The surface this nanobody covers is made largely of loops, with a mix of aromatic, polar and charged side chains. It belongs to an N-acetylmuramoyl-L-alanine amidase from Bacillaceae, a type of enzyme that cuts bacterial cell walls. All the structures and binding outcomes here come from computation, and none has been measured.

The target sequence is: MIPDAQASKVTYGKANTRKFIVVHETDNTRSGADADAHARLQYNGNSRSASWHYTVDDKEAVQSFKHAWRCWAAGNNTGNNEGIQIEVCFNSDGNYQKAMQNAAELVAKIMKDENIPIQNVVQHNHFSGKNCPRNMREGKISWSKFITMVKNASGNAQQQK

The starting nanobody is: QVQLQESGGGLVQPGGSLRLSCAASGDFSSVDIVGWYRQAPGHQRELVAVKDSGGGAGYTESVKGRFTISRDNARKMVYLQMNSLKPEDTAVYYCNALIYGDGGSPFSGPVYWGQGTQVTVSS

Folding the sequences together gives this model.
């Protein structure tokens, strides 16, 4: 987790309303481009104008910023000010099916913690019009299948109360 | 490819104003996010302002209400209007441009930086 003093210098204020969860893919196929690698990029003085809350791979989910910080990733004001930004890894040495499952479990947890309904779990495309998350939009694991995985994880989280 | 060059820096009294300019060359119409960063000696480079192609703008808390980022696509320019300047605003200011990668990822596309322009606010 990036400390608040550093987060205040690389994000756009602690004023995120946390109404949406916005799902992206990293689109980074390099071997070793996992959640930890992307989180270290943000921690070590991210030279990009963009920022994101979570990076998720087949092994872990890494949180870089608290949800209250506004990250700049969604492509419009509503998505940036009201969204929790999740990047799902697509590294060549990872298991994409497992990464998708881990992302679904993370999304379900955030939905419960922030009281976000399933209809507000959206693609990056929803705010930006970009073809993101590309593999869920074009590939073997469709967006609708991902949403089913999230709903299943939400049922499990509900039972754990 | 995009090349960026800043201008408009200088010495100004506290409470004064400056307008920074960032001239772009190359494929500026493809740029998804423009921004301004600043770095004082011995400090980490920090975000000042960003603007996406959808017209949204974001500002770090220390400059909100005093600085305004704008973008002129026809002239290939990015601007930072800096009002009510304080000694703590003293830094080298850098313009940058980000193009989203394939699949719309803000992560994997190229980032371009200018050379920087010095702003000094002193009494």

Residues are numbered sequentially along each chain, without an antibody numbering scheme. Each trial makes one or more replacements in the reference, the best design so far.

Is a variant with Y100D, F107Y and V111I, all in CDR3, a weaker or stronger partner for the target? Weaker, the prediction says. In the starting design, Y100 lies against the target's H124 and K130, F107 sits among its H38, L41, W52 and E87, and V111 rests on its R48. The variant cannot be placed reliably on the target, so there are no new contacts to compare and no single replacement to blame.

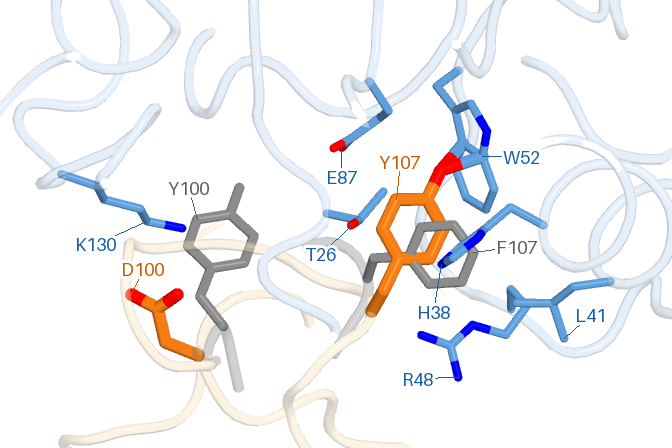
F107Y and Y100D near the target's W52, E87 and K130, with old side chains in gray, new ones in orange and target residues in blue. Dashes in these pictures mark polar contacts in a single prediction; the description keeps to bonds found in a majority of the models.

Would F107L alone bind more weakly or more strongly than the reference? More strongly, the model suggests. Leucine keeps the target's W52 and E87 as neighbors and adds T26, while giving up H38, L41 and a backbone hydrogen bond to R48. A smaller side chain may fit this pocket more easily. F107L is carried forward.

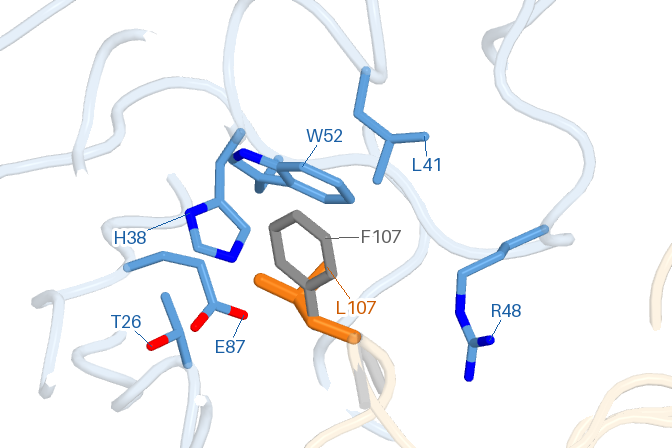
F107L among the target's T26, H38, W52 and E87.

Would P106I, next door, be preferred over the reference? Yes, it is predicted to bind better. Isoleucine retains proline's backbone hydrogen bond to the target's R48 and its contact with A50, and also reaches A73. The added nonpolar contact plausibly outweighs a hydrogen bond lost between the binder's G103 and the target's D27. P106I stays.

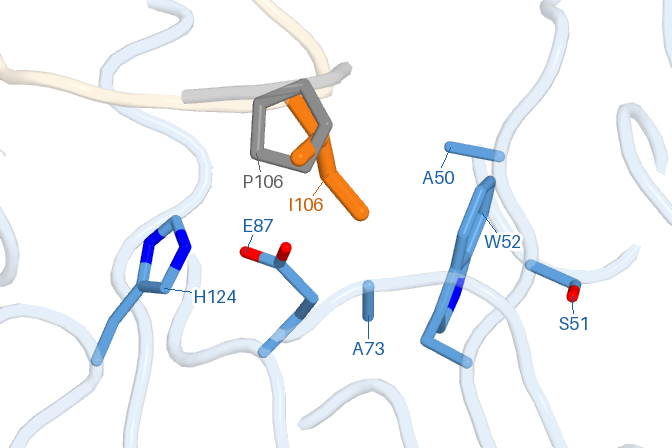
P106I beside the target's A50, W52 and A73.

Does Y59Q, in CDR2, leave binding intact? Yes, predicted binding is essentially untouched. Tyrosine only grazes the target's Y12, and glutamine does little more at T11 and Y12. This position seems peripheral, and the reference stands.

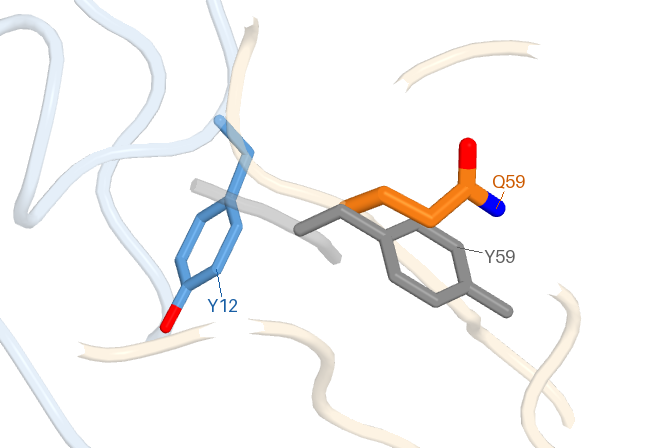
Y59Q next to the target's Y12.

Is L107Y better, worse or the same for binding? Worse, as modelled. Tyrosine adds the target's N28 and L41 and restores the backbone bond to R48, but loses E87, while the binder's W113 comes away from the target's S47. As with phenylalanine, a ring may be too bulky here. Leucine remains.

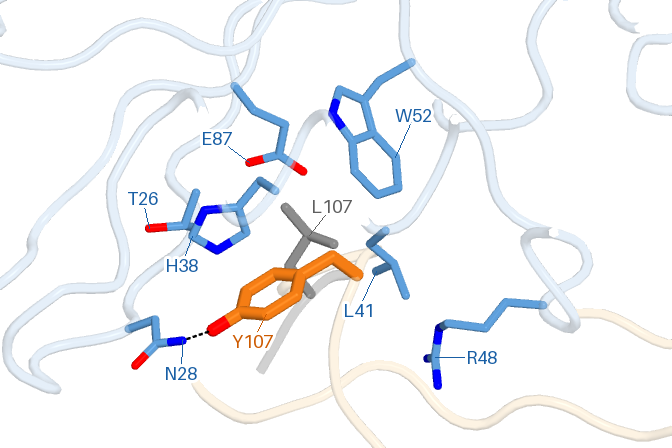
L107Y among the target's N28, L41, W52 and E87.

Is the L107Q variant a weaker or stronger partner? Neither, going by the prediction. Glutamine touches the target's T26, H38, W52 and E87, as the reference leucine does, and adds hydrogen bonds to E87 and, through its backbone, R48. These may only repay the cost of taking a polar group out of water. The reference is unchanged.

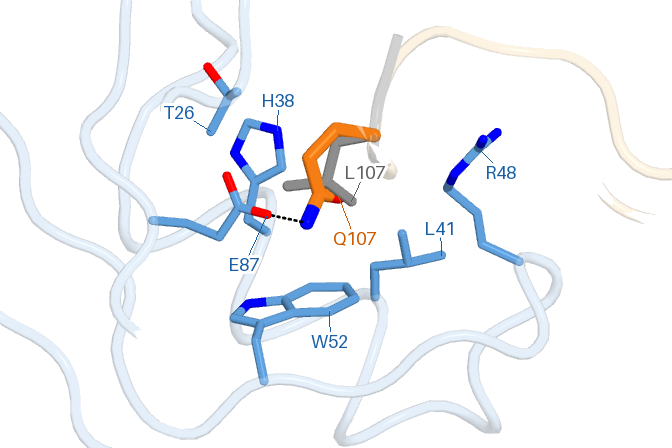
L107Q with the target's T26, H38, W52 and E87.

Would G54Q in CDR2, together with S108T in CDR3, bind more weakly or more strongly? The pair is expected to bind more strongly. Both original residues barely meet the target. Now Q54 hydrogen-bonds to the backbone of the target's G75, T108 rests against its N28, and the binder's I106 gains contact with W52 and E87 in the pocket. Either replacement could be responsible, and both are kept.

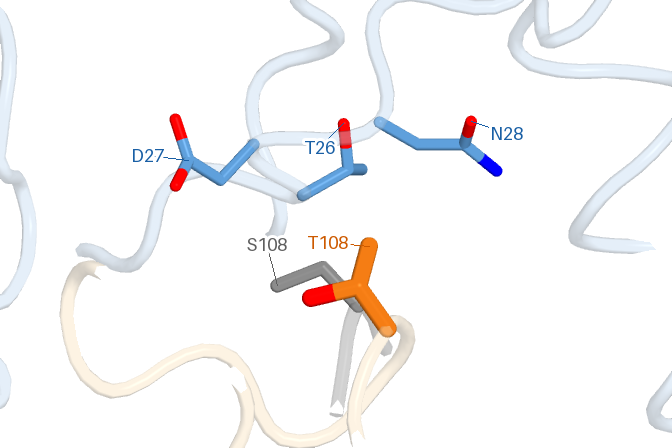
S108T near the target's T26, D27 and N28.

Would A57V, in CDR2, be preferred over the reference? No, neither is predicted to bind better. Alanine brushes the target's W72 and N77. The valine variant hydrogen-bonds to N77, but through its backbone, so the larger side chain apparently adds little here. The reference keeps alanine.

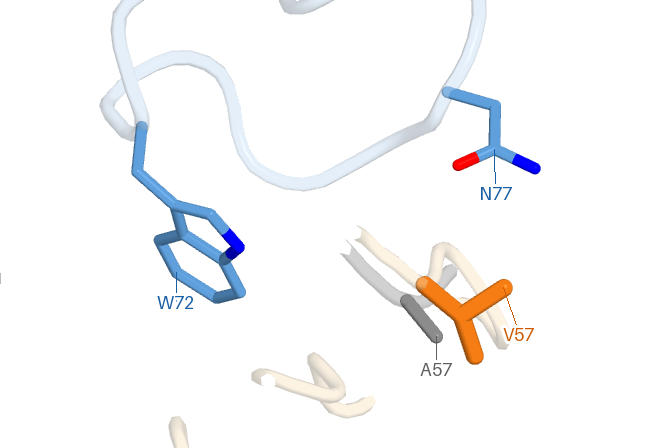
A57V beside the target's W72 and N77.

Does Y100P, in CDR3, leave binding intact? No, it impairs predicted binding. Tyrosine spans the target's H124 and K130, whereas proline reaches only K130. Further along the binder's loop, G104 loses its hydrogen bond to H124, and I106 leaves the target's W52 and E87. Removing the aromatic ring and constraining the backbone probably unsettles CDR3, so Y100 is retained.

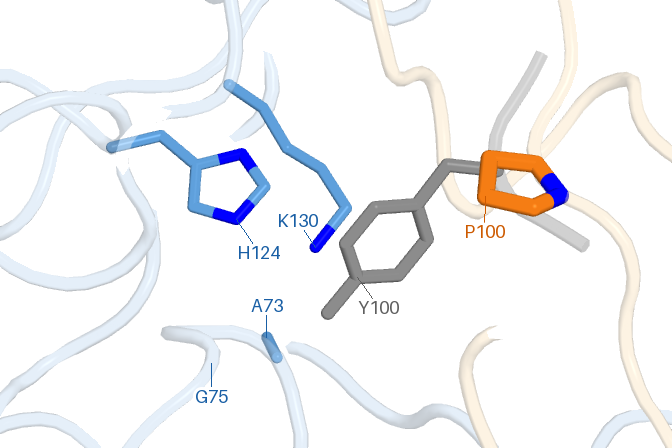
Y100P near the target's H124 and K130.

Is the combination of I33F, Y59I and D102E, one in each CDR, better, worse or the same? It is computed to bind better. F33 stays on the target's W72 and trades S49 for G75, while I59 hardly touches Y12, much like the tyrosine before it. E102, one carbon longer than aspartate, turns a glancing contact with the target's R134 into a salt bridge. The ring and the charge pair are both plausible contributors, though neither is tested alone. All three go forward.

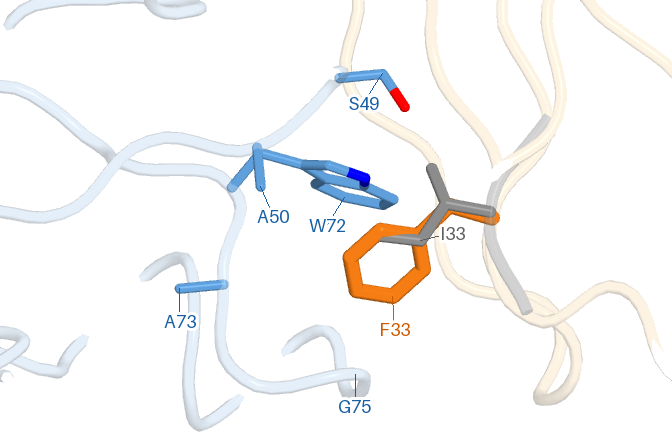
I33F beside the target's S49, W72 and G75.

Is F33R, in CDR1, a weaker or stronger partner? Weaker, it appears from the model. Arginine still lies on the target's W72 and hydrogen-bonds to the backbone of S49 and W72, but it loses G75. The binder's Q54 also loses its bonds to the target's G75 and F127. This patch seems to suit a nonpolar ring more than a flexible, charged chain, and F33 stays.

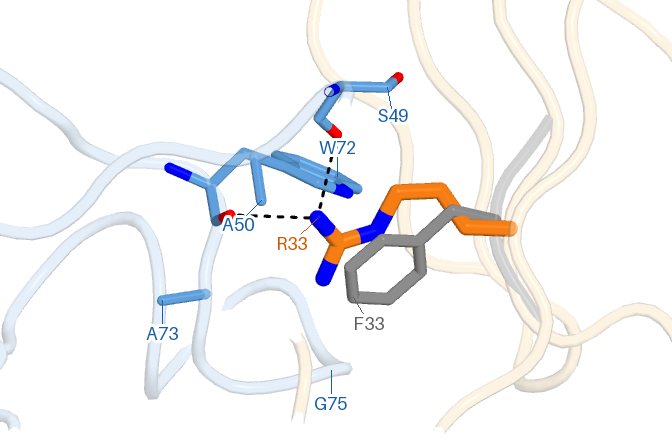
F33R against the target's S49, W72 and G75.

Would G58P, in CDR2, bind more weakly or more strongly? Far more weakly, by prediction. Proline presses against the target's Y12 and W72, which glycine only skims. Yet the binder's D52 loses its hydrogen bond to the target's N76, and Q54 loses those to G75 and F127. Crowding or a stiffer backbone probably displaces the loop. Glycine is kept.

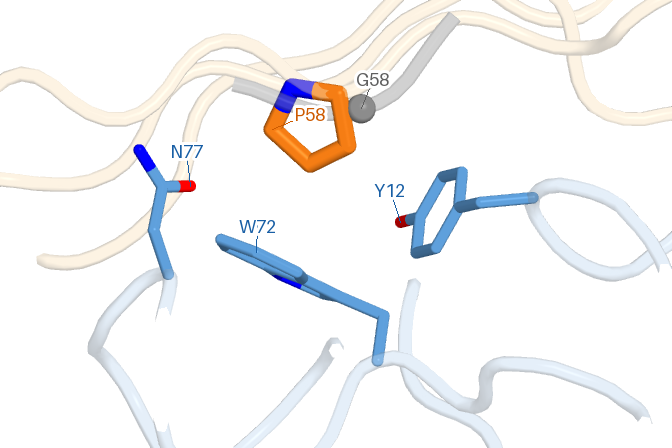
G58P near the target's Y12, W72 and N77.

Would L107N be preferred over the reference? No, the two are expected to bind about equally. Asparagine keeps the target's T26 and H38 but lets go of W52 and E87. Together with the glutamine result, this suggests that avoiding a bulky ring matters more here than being hydrophobic. Leucine stays in place.

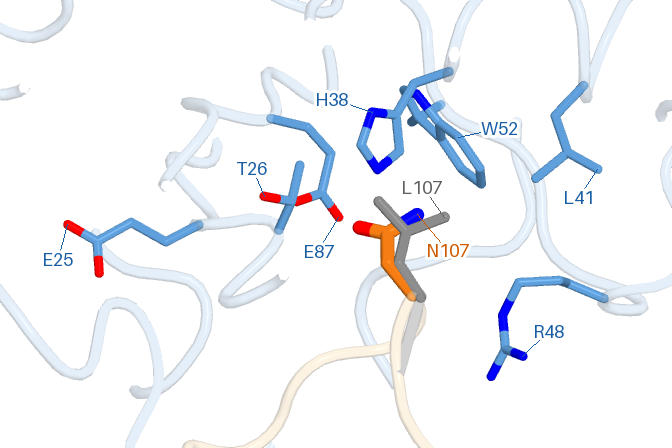
L107N among the target's T26, H38, W52 and E87.

Does D52Y, in CDR2, leave binding intact? No, modelled binding is severely impaired. Aspartate fits against the target's W72 and G75 and hydrogen-bonds to the backbone of N76. Tyrosine reaches out to bond with N80, but gives up W72 and the N76 bond, and the binder's Q54 swaps its target partners G75 and F127 for S128. The ring is probably too large for this spot, so D52 remains.

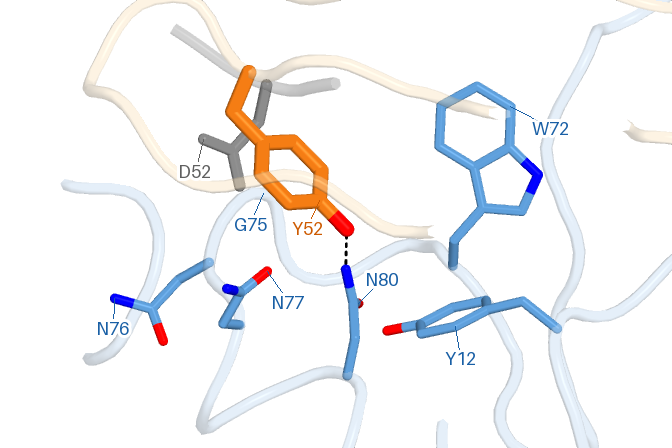
D52Y near the target's W72, G75, N76 and N80.

Is G103F, in CDR3, better, worse or the same? Much worse, according to the model. Glycine sits lightly by the target's D27, N131, C132 and R134. Phenylalanine lies against R134, and the salt bridge from the binder's E102 to that arginine disappears. The ring may obstruct the charge pair, or the loop may need glycine's flexibility. G103 is retained.

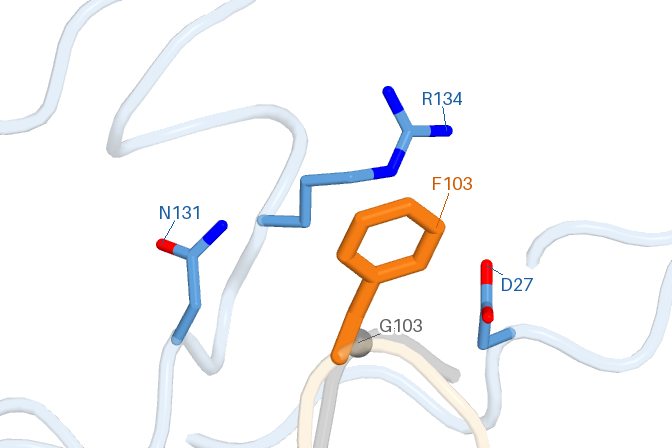
G103F beside the target's D27, N131 and R134.

Is V50A in CDR2, combined with L98I in CDR3, a weaker or stronger partner? It is predicted to be far weaker. Like valine, the binder's A50 touches the target's W72, and I98 sits more firmly on its R48 and S49 than leucine does. However, the binder's F33 and Q54 both lose the target's G75, and Q54 shifts from F127 to S128. Less bulk beside W72 or altered branching at 98 could be the cause, and the trial cannot separate them. Neither is kept.

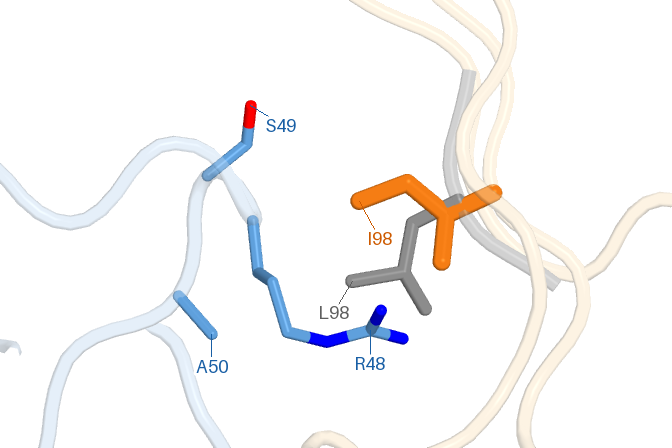
L98I alongside the target's R48, S49 and A50.

Would A57V, made in the current reference, bind more weakly or more strongly? More strongly, the prediction now says. Alanine here has a backbone hydrogen bond to the target's N77, while valine only brushes Y12, W72 and N77, and the binder's T60 and E61 lose contacts too. The contacts do not explain the gain. Since the same replacement was neutral earlier, its value may depend on the surrounding sequence. It is carried forward.

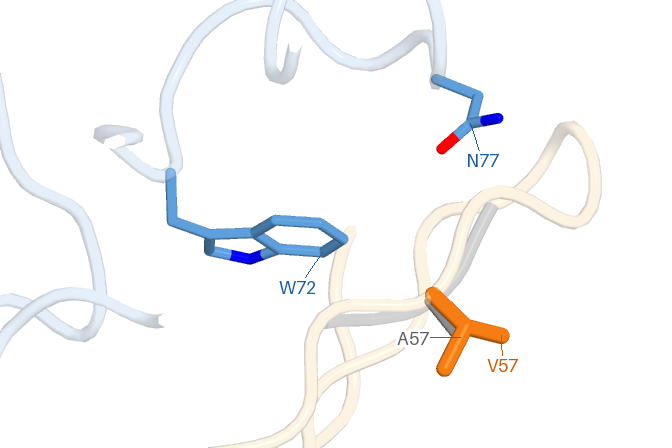
A57V near the target's W72 and N77.

The best design overall carries I33F, G54Q, A57V, Y59I, D102E, P106I, F107L and S108T. It is predicted to bind far better than the starting nanobody, with a confidently modelled interface.

Its sequence is: QVQLQESGGGLVQPGGSLRLSCAASGDFSSVDFVGWYRQAPGHQRELVAVKDSQGGVGITESVKGRFTISRDNARKMVYLQMNSLKPEDTAVYYCNALIYGEGGSILTGPVYWGQGTQVTVSS

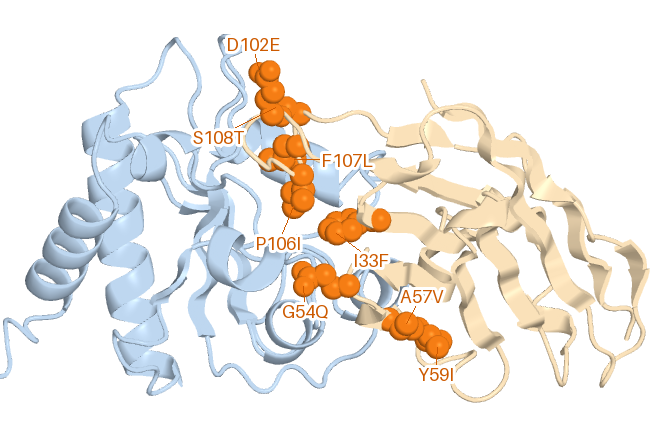
The final complex, with the target in pale blue, the binder in pale orange and side chains that differ from the start as orange spheres.

What the predictions favor against this target begins with CDR3. They prefer isoleucine at binder position 106, against the target's A50, W52 and A73, and a medium-sized side chain at 107, where leucine, glutamine and asparagine fare alike and aromatic rings do worse. Y100 is worth keeping on the target's H124 and K130. The best design also pairs its acidic D32 and E102 with the target's K130 and R134, though neither pairing is tested in isolation.

Around the target's W72 and G75, the predictions favor phenylalanine over arginine at binder position 33, compact aspartate at 52 and, in the final setting, valine at 57. Position 59 appears tolerant. The binder's Q54 bonds to the target's backbone at G75 and F127, and several weaker variants lose one or both of those bonds. Avoid proline at 58 or 100, rings at 52 or 103, and V50A combined with L98I. In these models, a new local contact rarely pays when it dislodges the contacts around it.